# Minibinder design against a Kordia DUF4174 protein

The target is a DUF4174 domain-containing protein from Kordia.

Target sequence: MRITLFIISIIYCLNINAQDLKKHRWEHRILIVKMPSVNSKEAQAQLKEINMSQEGMIERKLVLYTIIEDDFIFMNYENCQLNNKGKVSKKIKKILNSKDDFEILLIGLDGGIKLQQNTVLTKKALFNKIDAMPMRSNELRRKQQKN

Starting binder: SDKRQKALEALKRAAAEIEKMAKDGSPDSAYDDIAKLLEAYRKEFGPDDPEIGNIINDLMFMLQLIALEARNQ

Structure prediction before any mutation:
């Protein structure tokens, strides 16, 4: 009974954390960039890699979360707004490695982790990773039918 | 053309100042004027000019990061 209640409580907590990201499920792929500061070498390199990428990000349904400590800044490339900040969820804190100052996380449309690394992810590698996904193939077929 | 060229030149100058703020890890006295400039150009060019929109979005995102970092210190 108590072990079952504990397991149910853990599952319930995971559902709460998943609901924090629920607005993105089946709508967006999520790129998360954890950095110690905006002027760190890895942070600057990563921001350069995704600079001037609005069209490619929109086409791939990508949104960006940049994390410094417990805070994030959110970028929706279709509707860029100021003051798009918040607190990092417990689920994301658990997934990220507390020993790494810089970290990249890619979450697919299904909410699954598709890539996690502590080195800079080039734009080419990011887009190639997404373009190999099965649901991306469906998107490309729809674009061809529209054209 | 002349309006677009002037916007691109102004955006280039804003980008240089934003780069300085990012290096310093803190906003400076130009922050509010740059934010107003970016918002004005977004309204003027909107979704009709994807290249300028792209530049503006990247710069606005950098401003938010700079402000967040300063607040956390």
């Amino acid at each position: 009974m108590r072990i079952t209640l504990f397991i149910i409580s853990i599952i319930y907590c995971l559902n709460i954390n998943a609901q924090d990201l629920k607005k993105h499920r089946w709508e967006h792929r999520i790129l998360i960039v954890k950095m110690p500061s905006v002027n760190s070498k890895e942070a600057q390199a990563q921001l350069k890699e995704i600079n001037m990428s609005q069209e490619g990000m929109i086409e791939r349904k990508l949104v960006l979360y940049t994390i410094i400590e417990d805070d994030f800044i959110f970028m929706n490339y279709e509707n860029c707004q100021l003051n798009n900040k918040g607190k990092v969820s417990k689920k994301i804190k658990k997934i990220l490695n507390s020993k790494d100052d810089f970290e990249i996380l890619l979450i697919g449309l299904d909410g699954g982790i598709k890539l996690q690394q502590n080195t800079v992810l080039t734009k080419k590698a990011l887009f190639n990773k997404i373009d190999a996904m099965p649901m991306r193939s469906n998107e490309l077929r729809r674009k061809q039918q529209k054209n | 053309s002349d309006k677009r060229q002037k916007a691109l030149e102004a955006l280039k100058r804003a980008a240089a100042e934003i780069e300085k703020m990012a290096k310093d890890g803190s906003p400076d006295s130009a922050y509010d004027d740059i934010a107003k400039l970016l918002e004005a150009y977004r309204k003027e060019f909107g979704p009709d000019d994807p290249e300028i929109g792209n530049i503006i979005n990247d710069l606005m995102f950098m401003l938010q990061l700079i402000a967040l970092e300063a607040r956390n210190q």

All structures and binding effects here are computed estimates that experiments have yet to confirm.

Trial 1. The starting binder, the first template, receives Arg42Ala in helix 2, where the arginine grazes target Cys80. The swap is computed to be unfavorable. The variant has no reliable placement on the target, which so faint a contact does not explain.

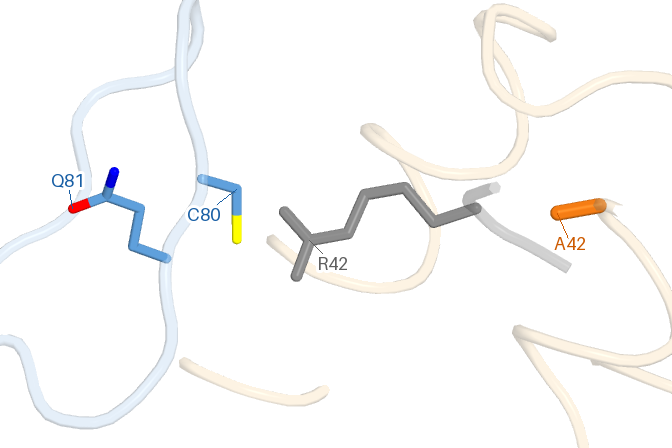
Arg42Ala overlaid on the template's pose near target Cys80 and Gln81, with the old side chain gray, the new one orange and target residues blue. The close-ups each come from a single predicted structure, whose polar contacts are dashed; the discussion ignores those that don't recur across predictions.

Trial 2. Leu68Ala shortens a helix 3 side chain that rests against target Asp71 and Ile73. The calculation disfavors it. No dependable pose emerges, probably because alanine is too short to cover the hydrophobic Ile73.

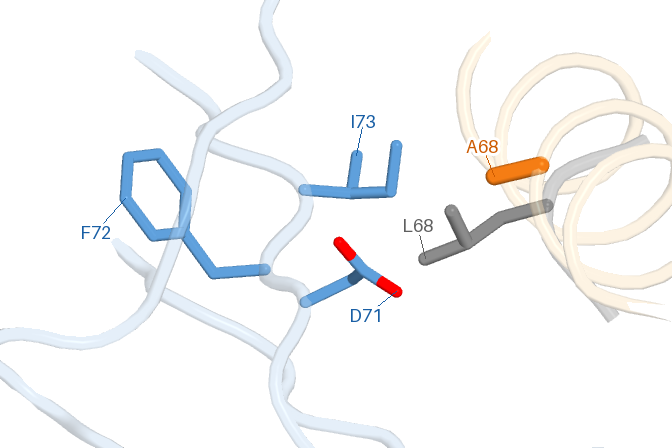
Leu68Ala overlaid on the template's pose, with target Asp71, Phe72 and Ile73.

Trial 3. Ala22Tyr, Asn54Phe and Asp58Gly come together. Ala22, in helix 1, brushes target Val38, Asn39 and Gln44. In helix 3, Asn54 meets target Met52 and hydrogen-bonds to the Gln54 backbone, while Asp58 meets Asn51 and bonds to the Met52 backbone. The combination is expected to hurt. Its pose is uncertain; lost hydrogen bonds or a helix loosened by glycine could be responsible.

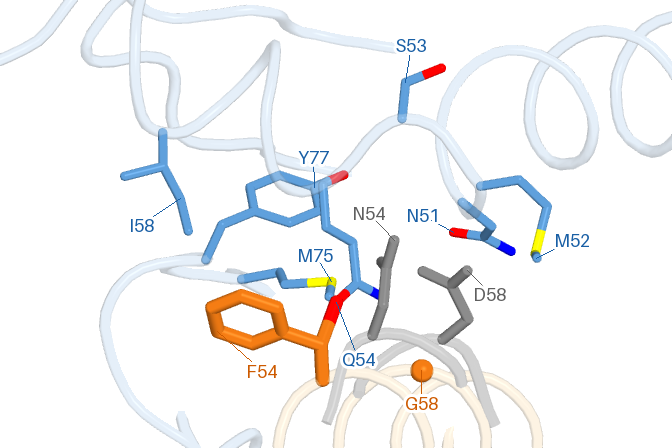
Asn54Phe and Asp58Gly, with target Asn51, Met52, Ser53 and Gln54.

Trial 4. Glu69Asp trims a helix 3 residue that lies against target Ser37 and Val38 and hydrogen-bonds to the Val38 backbone. The swap is strongly favored by the calculation and enters the template. Aspartate keeps those contacts and adds target Ile68. Binder Leu65 gains target Met35 and Ile68 while losing Ile73, and binder Leu68 reaches Phe72. The shorter acid may let the helix settle closer.

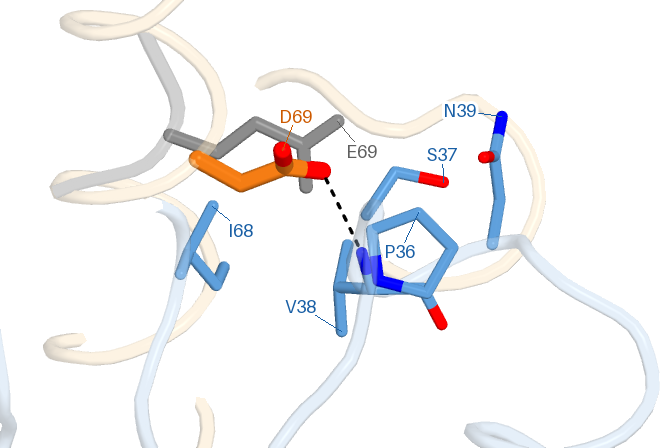
Glu69Asp, with target Ser37, Val38 and Ile68.

Trial 5. Phe61Trp enlarges the helix 3 ring that contacts target Leu64, Ile73 and Met75. This is computed to be unfavorable. Tryptophan trades Ile73 for Leu47. Binder Leu65 regains target Ile73 but loses Met35, and binder Asn57 leaves Cys80, suggesting that the extra bulk displaces the helix.

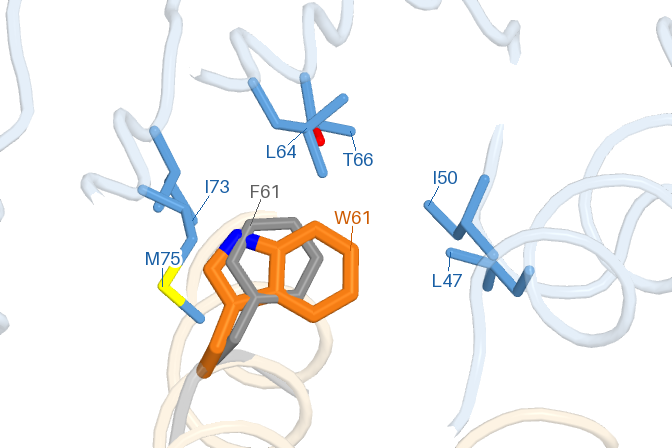
Phe61Trp, with target Leu47, Leu64, Ile73 and Met75.

Trial 6. Phe61Leu puts an aliphatic side chain in place of the same ring, beside target Leu64, Ile73 and Met75. It is expected to help greatly and joins the template. Leucine keeps only Met75, but binder Asn57 gains target Tyr77 and binder Met62 gains Val38, while binder Asn54 and Ile55 leave Met52. A smaller hydrophobic residue plausibly seats the helix better despite touching less itself.

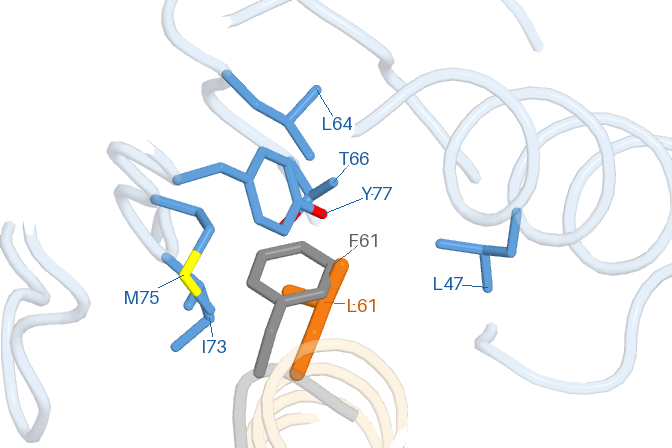
Phe61Leu, with target Leu64, Ile73, Met75 and Tyr77.

Trial 7. Asn72Arg alters the end of helix 3, where the asparagine touches target Glu69. The swap is computed to be about neutral, so the template stands. Arginine forms a salt bridge with that glutamate, but an exposed ion pair may barely repay the cost of shedding water.

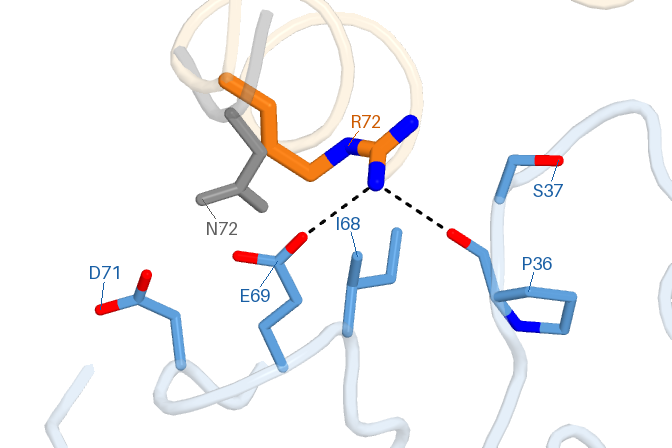
Asn72Arg, with target Ile68, Glu69 and Asp71.

Trial 8. Glu39Trp replaces a helix 2 residue with no consistent target contact. The calculation strongly disfavors it. Tryptophan only skims target Cys80, while binder Lys23, Asn57 and Leu65 lose target Asn39, Cys80 and Met35, respectively. The large ring may push the binder out of position.

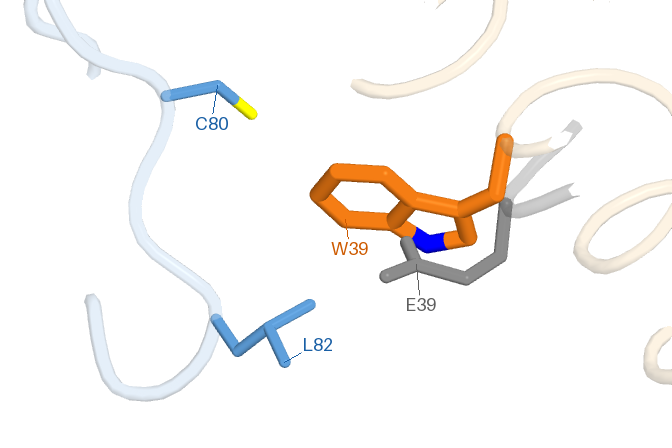
Glu39Trp, with target Cys80 and Leu82.

Trial 9. Asp24Asn, Leu61Ile and Leu65Tyr are combined. Asp24, in helix 1, lightly touches target Asn39, Leu61 contacts Met75, and Leu65 nestles among Met35, Val38, Leu47, Ile68 and Ile73. The set is expected to hurt badly. No trustworthy pose results. Tyrosine could overfill the hydrophobic patch, though its effect cannot be separated from the other swaps.

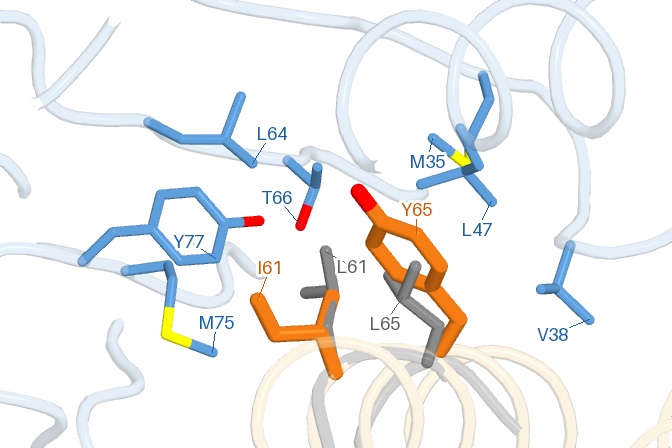
Leu65Tyr and Leu61Ile overlaid on the template's pose, with target Met35, Val38, Leu47 and Met75.

Trial 10. Glu39Lys, Asp58Ser and Leu61Lys change a residue with no lasting contact, one beside target Asn51 and one against target Met75, respectively. Together they are computed to be highly unfavorable. The binder cannot be placed with confidence. Burying a lysine's charge at position 61 is a plausible cause, but it is not tested alone.

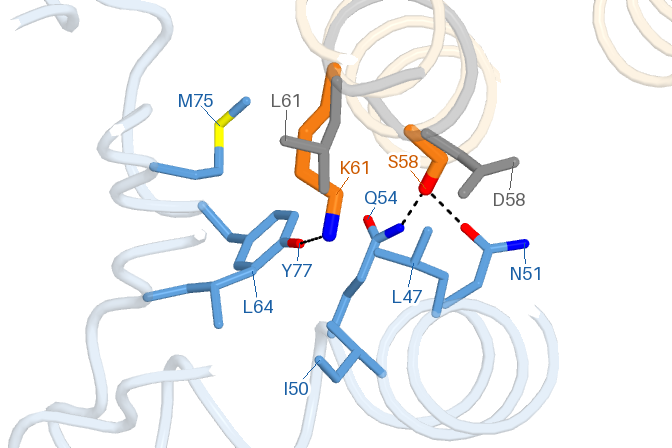
Leu61Lys and Asp58Ser, with target Leu47, Asn51 and Met75.

Trial 11. Arg71Pro removes a positive charge in helix 3 that sits near the similarly charged target Lys85. The swap is disfavored by the calculation. Proline makes no steady contact. Binder Glu39 gains target Leu82, but binder Lys23, Leu65 and Asn72 lose target Asn39, Met35 and Glu69. Arginine may contribute more than the nearby repulsion suggests, and proline can also distort a helix.

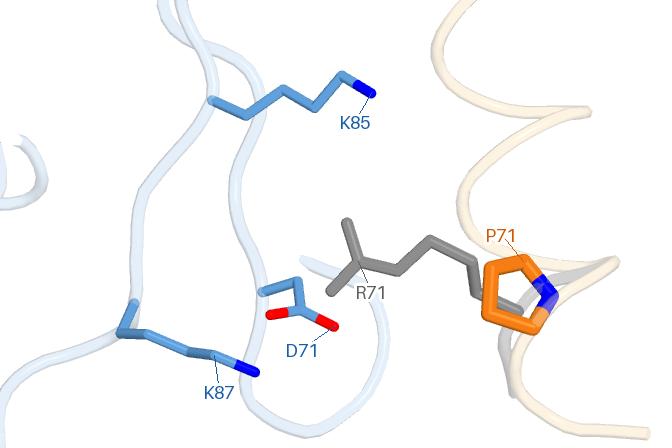
Arg71Pro, with target Asp71, Lys85 and Lys87.

Trial 12. Asn72Glu puts an acid where the asparagine touches target Glu69. It is expected to hurt substantially. The contact disappears, as does the backbone hydrogen bond from binder Lys23 to target Asn39. This long side chain may carry its negative charge too near the target's Glu69 and Asp71.

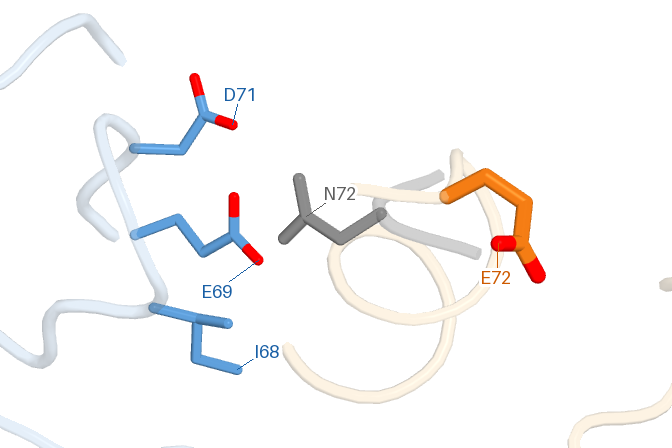
Asn72Glu, with target Ile68, Glu69 and Asp71.

Trial 13. Ala22Lys, Lys23Arg and Asn72Asp are applied together. Ala22 and Lys23 make backbone hydrogen bonds to target Asn39, and Asn72 touches target Glu69. The calculation finds little difference, and the template stays. Lys22 keeps its bond and adds target Val38, while Arg23 and Asp72 hold no regular contact. Either the shorter acid is tolerated at position 72 or the other swaps offset it.

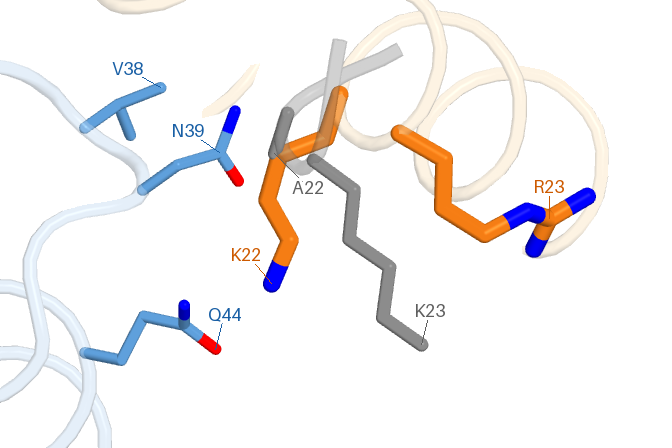
Ala22Lys and Lys23Arg, with target Val38, Asn39 and Gln44.

Trial 14. Asp58Met places a longer, nonpolar side chain where aspartate meets target Asn51. This is computed to be unfavorable. The Asn51 contact persists, and binder Met60 and Gln64 gain target Cys80 and Leu82, but binder Leu65 loses Ile68. Methionine may be too large here, although the contacts give no clear answer.

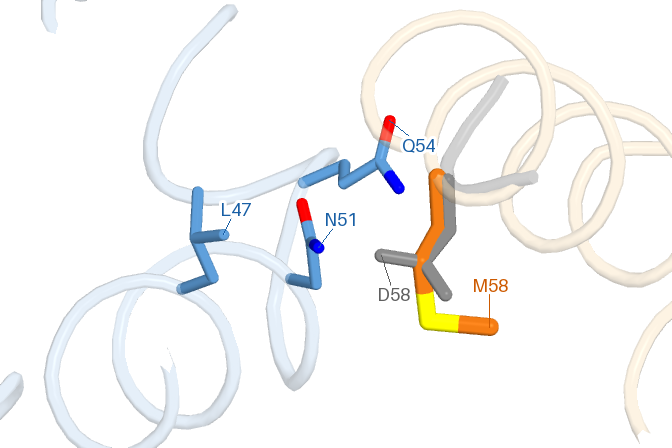
Asp58Met, with target Leu47, Asn51 and Gln54.

Trial 15. Leu65Ile reshapes the side chain lying among target Met35, Val38, Leu47, Ile68 and Ile73. The calculation disfavors it by a wide margin. Isoleucine keeps Val38 and Leu47 and adds Thr66, but loses the rest. Branching close to the backbone probably prevents it from filling the patch as leucine does.

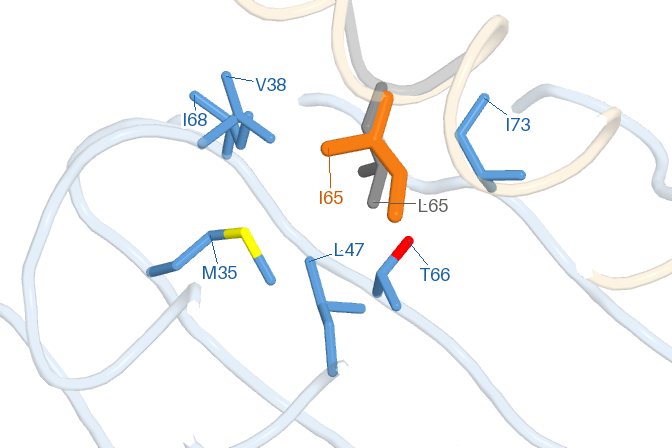
Leu65Ile, with target Met35, Val38, Leu47, Thr66, Ile68 and Ile73.

Trial 16. Arg71Asn substitutes a neutral amide for the positive charge near target Lys85. The swap is expected to hurt. Asparagine just reaches Lys85, and binder Lys23 loses target Asn39 while binder Leu65 loses Met35 and Ile68. As with proline, removing the apparent repulsion brings no predicted benefit, perhaps because arginine is also drawn toward target Asp71.

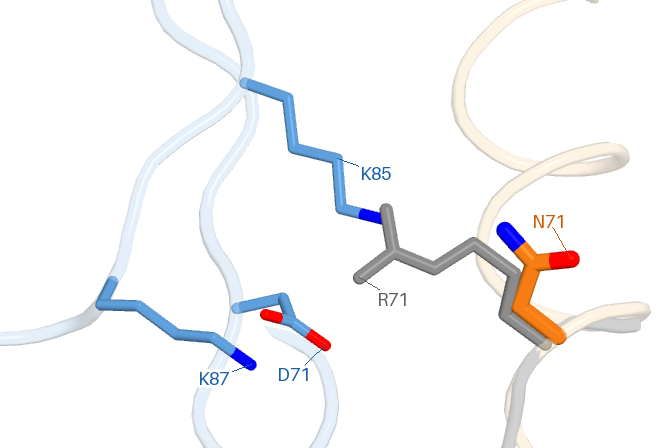
Arg71Asn, with target Asp71, Lys85 and Lys87.

Trial 17. Ala22Arg, Arg42Gln and Asp58Ala come together. Ala22 has a backbone hydrogen bond to target Asn39, Arg42 grazes Cys80, and Asp58 meets Asn51. The set is computed to be favorable and is carried forward. Arg22 keeps the backbone bond, makes a further hydrogen bond to Asn39 and leans on target Gln44, while Gln42 and Ala58 retain their predecessors' contacts. Arginine's reach may explain the gain, but no swap is isolated.

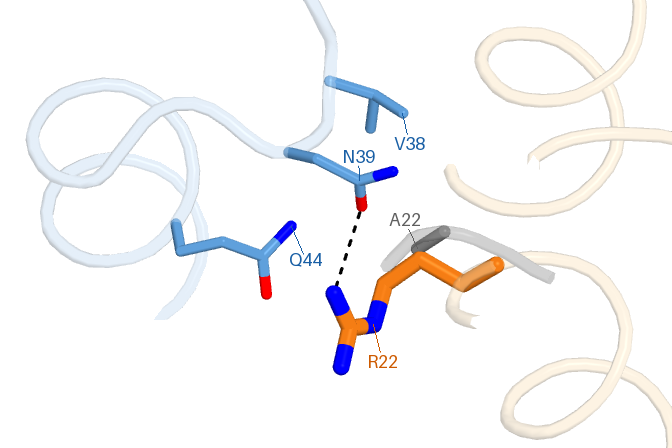
Ala22Arg, with target Val38, Asn39 and Gln44.

The best design overall carries Ala22Arg, Arg42Gln, Asp58Ala, Phe61Leu and Glu69Asp. It has a confidently modelled interface and is strongly favored over the starting binder by the calculation.

Final binder: SDKRQKALEALKRAAAEIEKMRKDGSPDSAYDDIAKLLEAYQKEFGPDDPEIGNIINALMLMLQLIALDARNQ

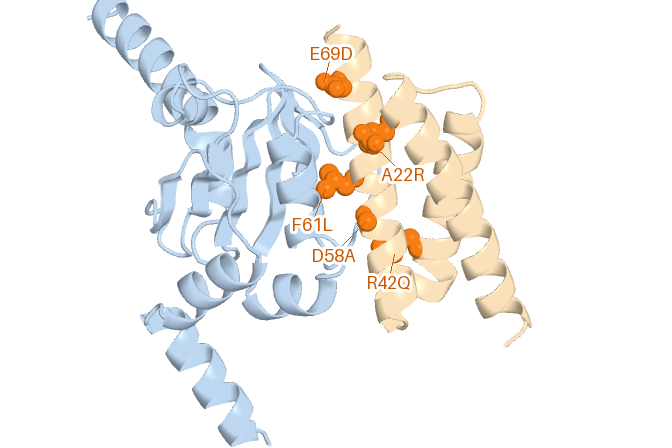
The final complex, with the target pale blue, the binder pale orange and side chains that differ from the start shown as orange spheres.

The predictions favor a hydrophobic face on binder helix 3, with side-chain shape mattering more than bulk. Leu61 covers target Leu47 and Met75, Leu65 fits among Met35, Val38, Leu47, Ile68 and Ile73, and Leu68 lies over Ile68, Asp71 and Ile73. Beside them, a short acid at binder position 69 hydrogen-bonds to target Ser37 and the Val38 backbone.

Around this core, the predictions favor keeping binder Arg71, which pairs with target Asp71 in the final model. Binder Asn54, Asn57 and Gln64 supply hydrogen bonds around target Ser53, Gln54 and Asn83. Arg22, Gln42 and Ala58 are supported only as a group, and asparagine and arginine serve about equally at position 72.

On the same computed evidence, the binder should avoid aromatic rings at 61, isoleucine at 65, alanine at 42 or 68, tryptophan at 39, methionine at 58, proline or asparagine at 71, and glutamate at 72.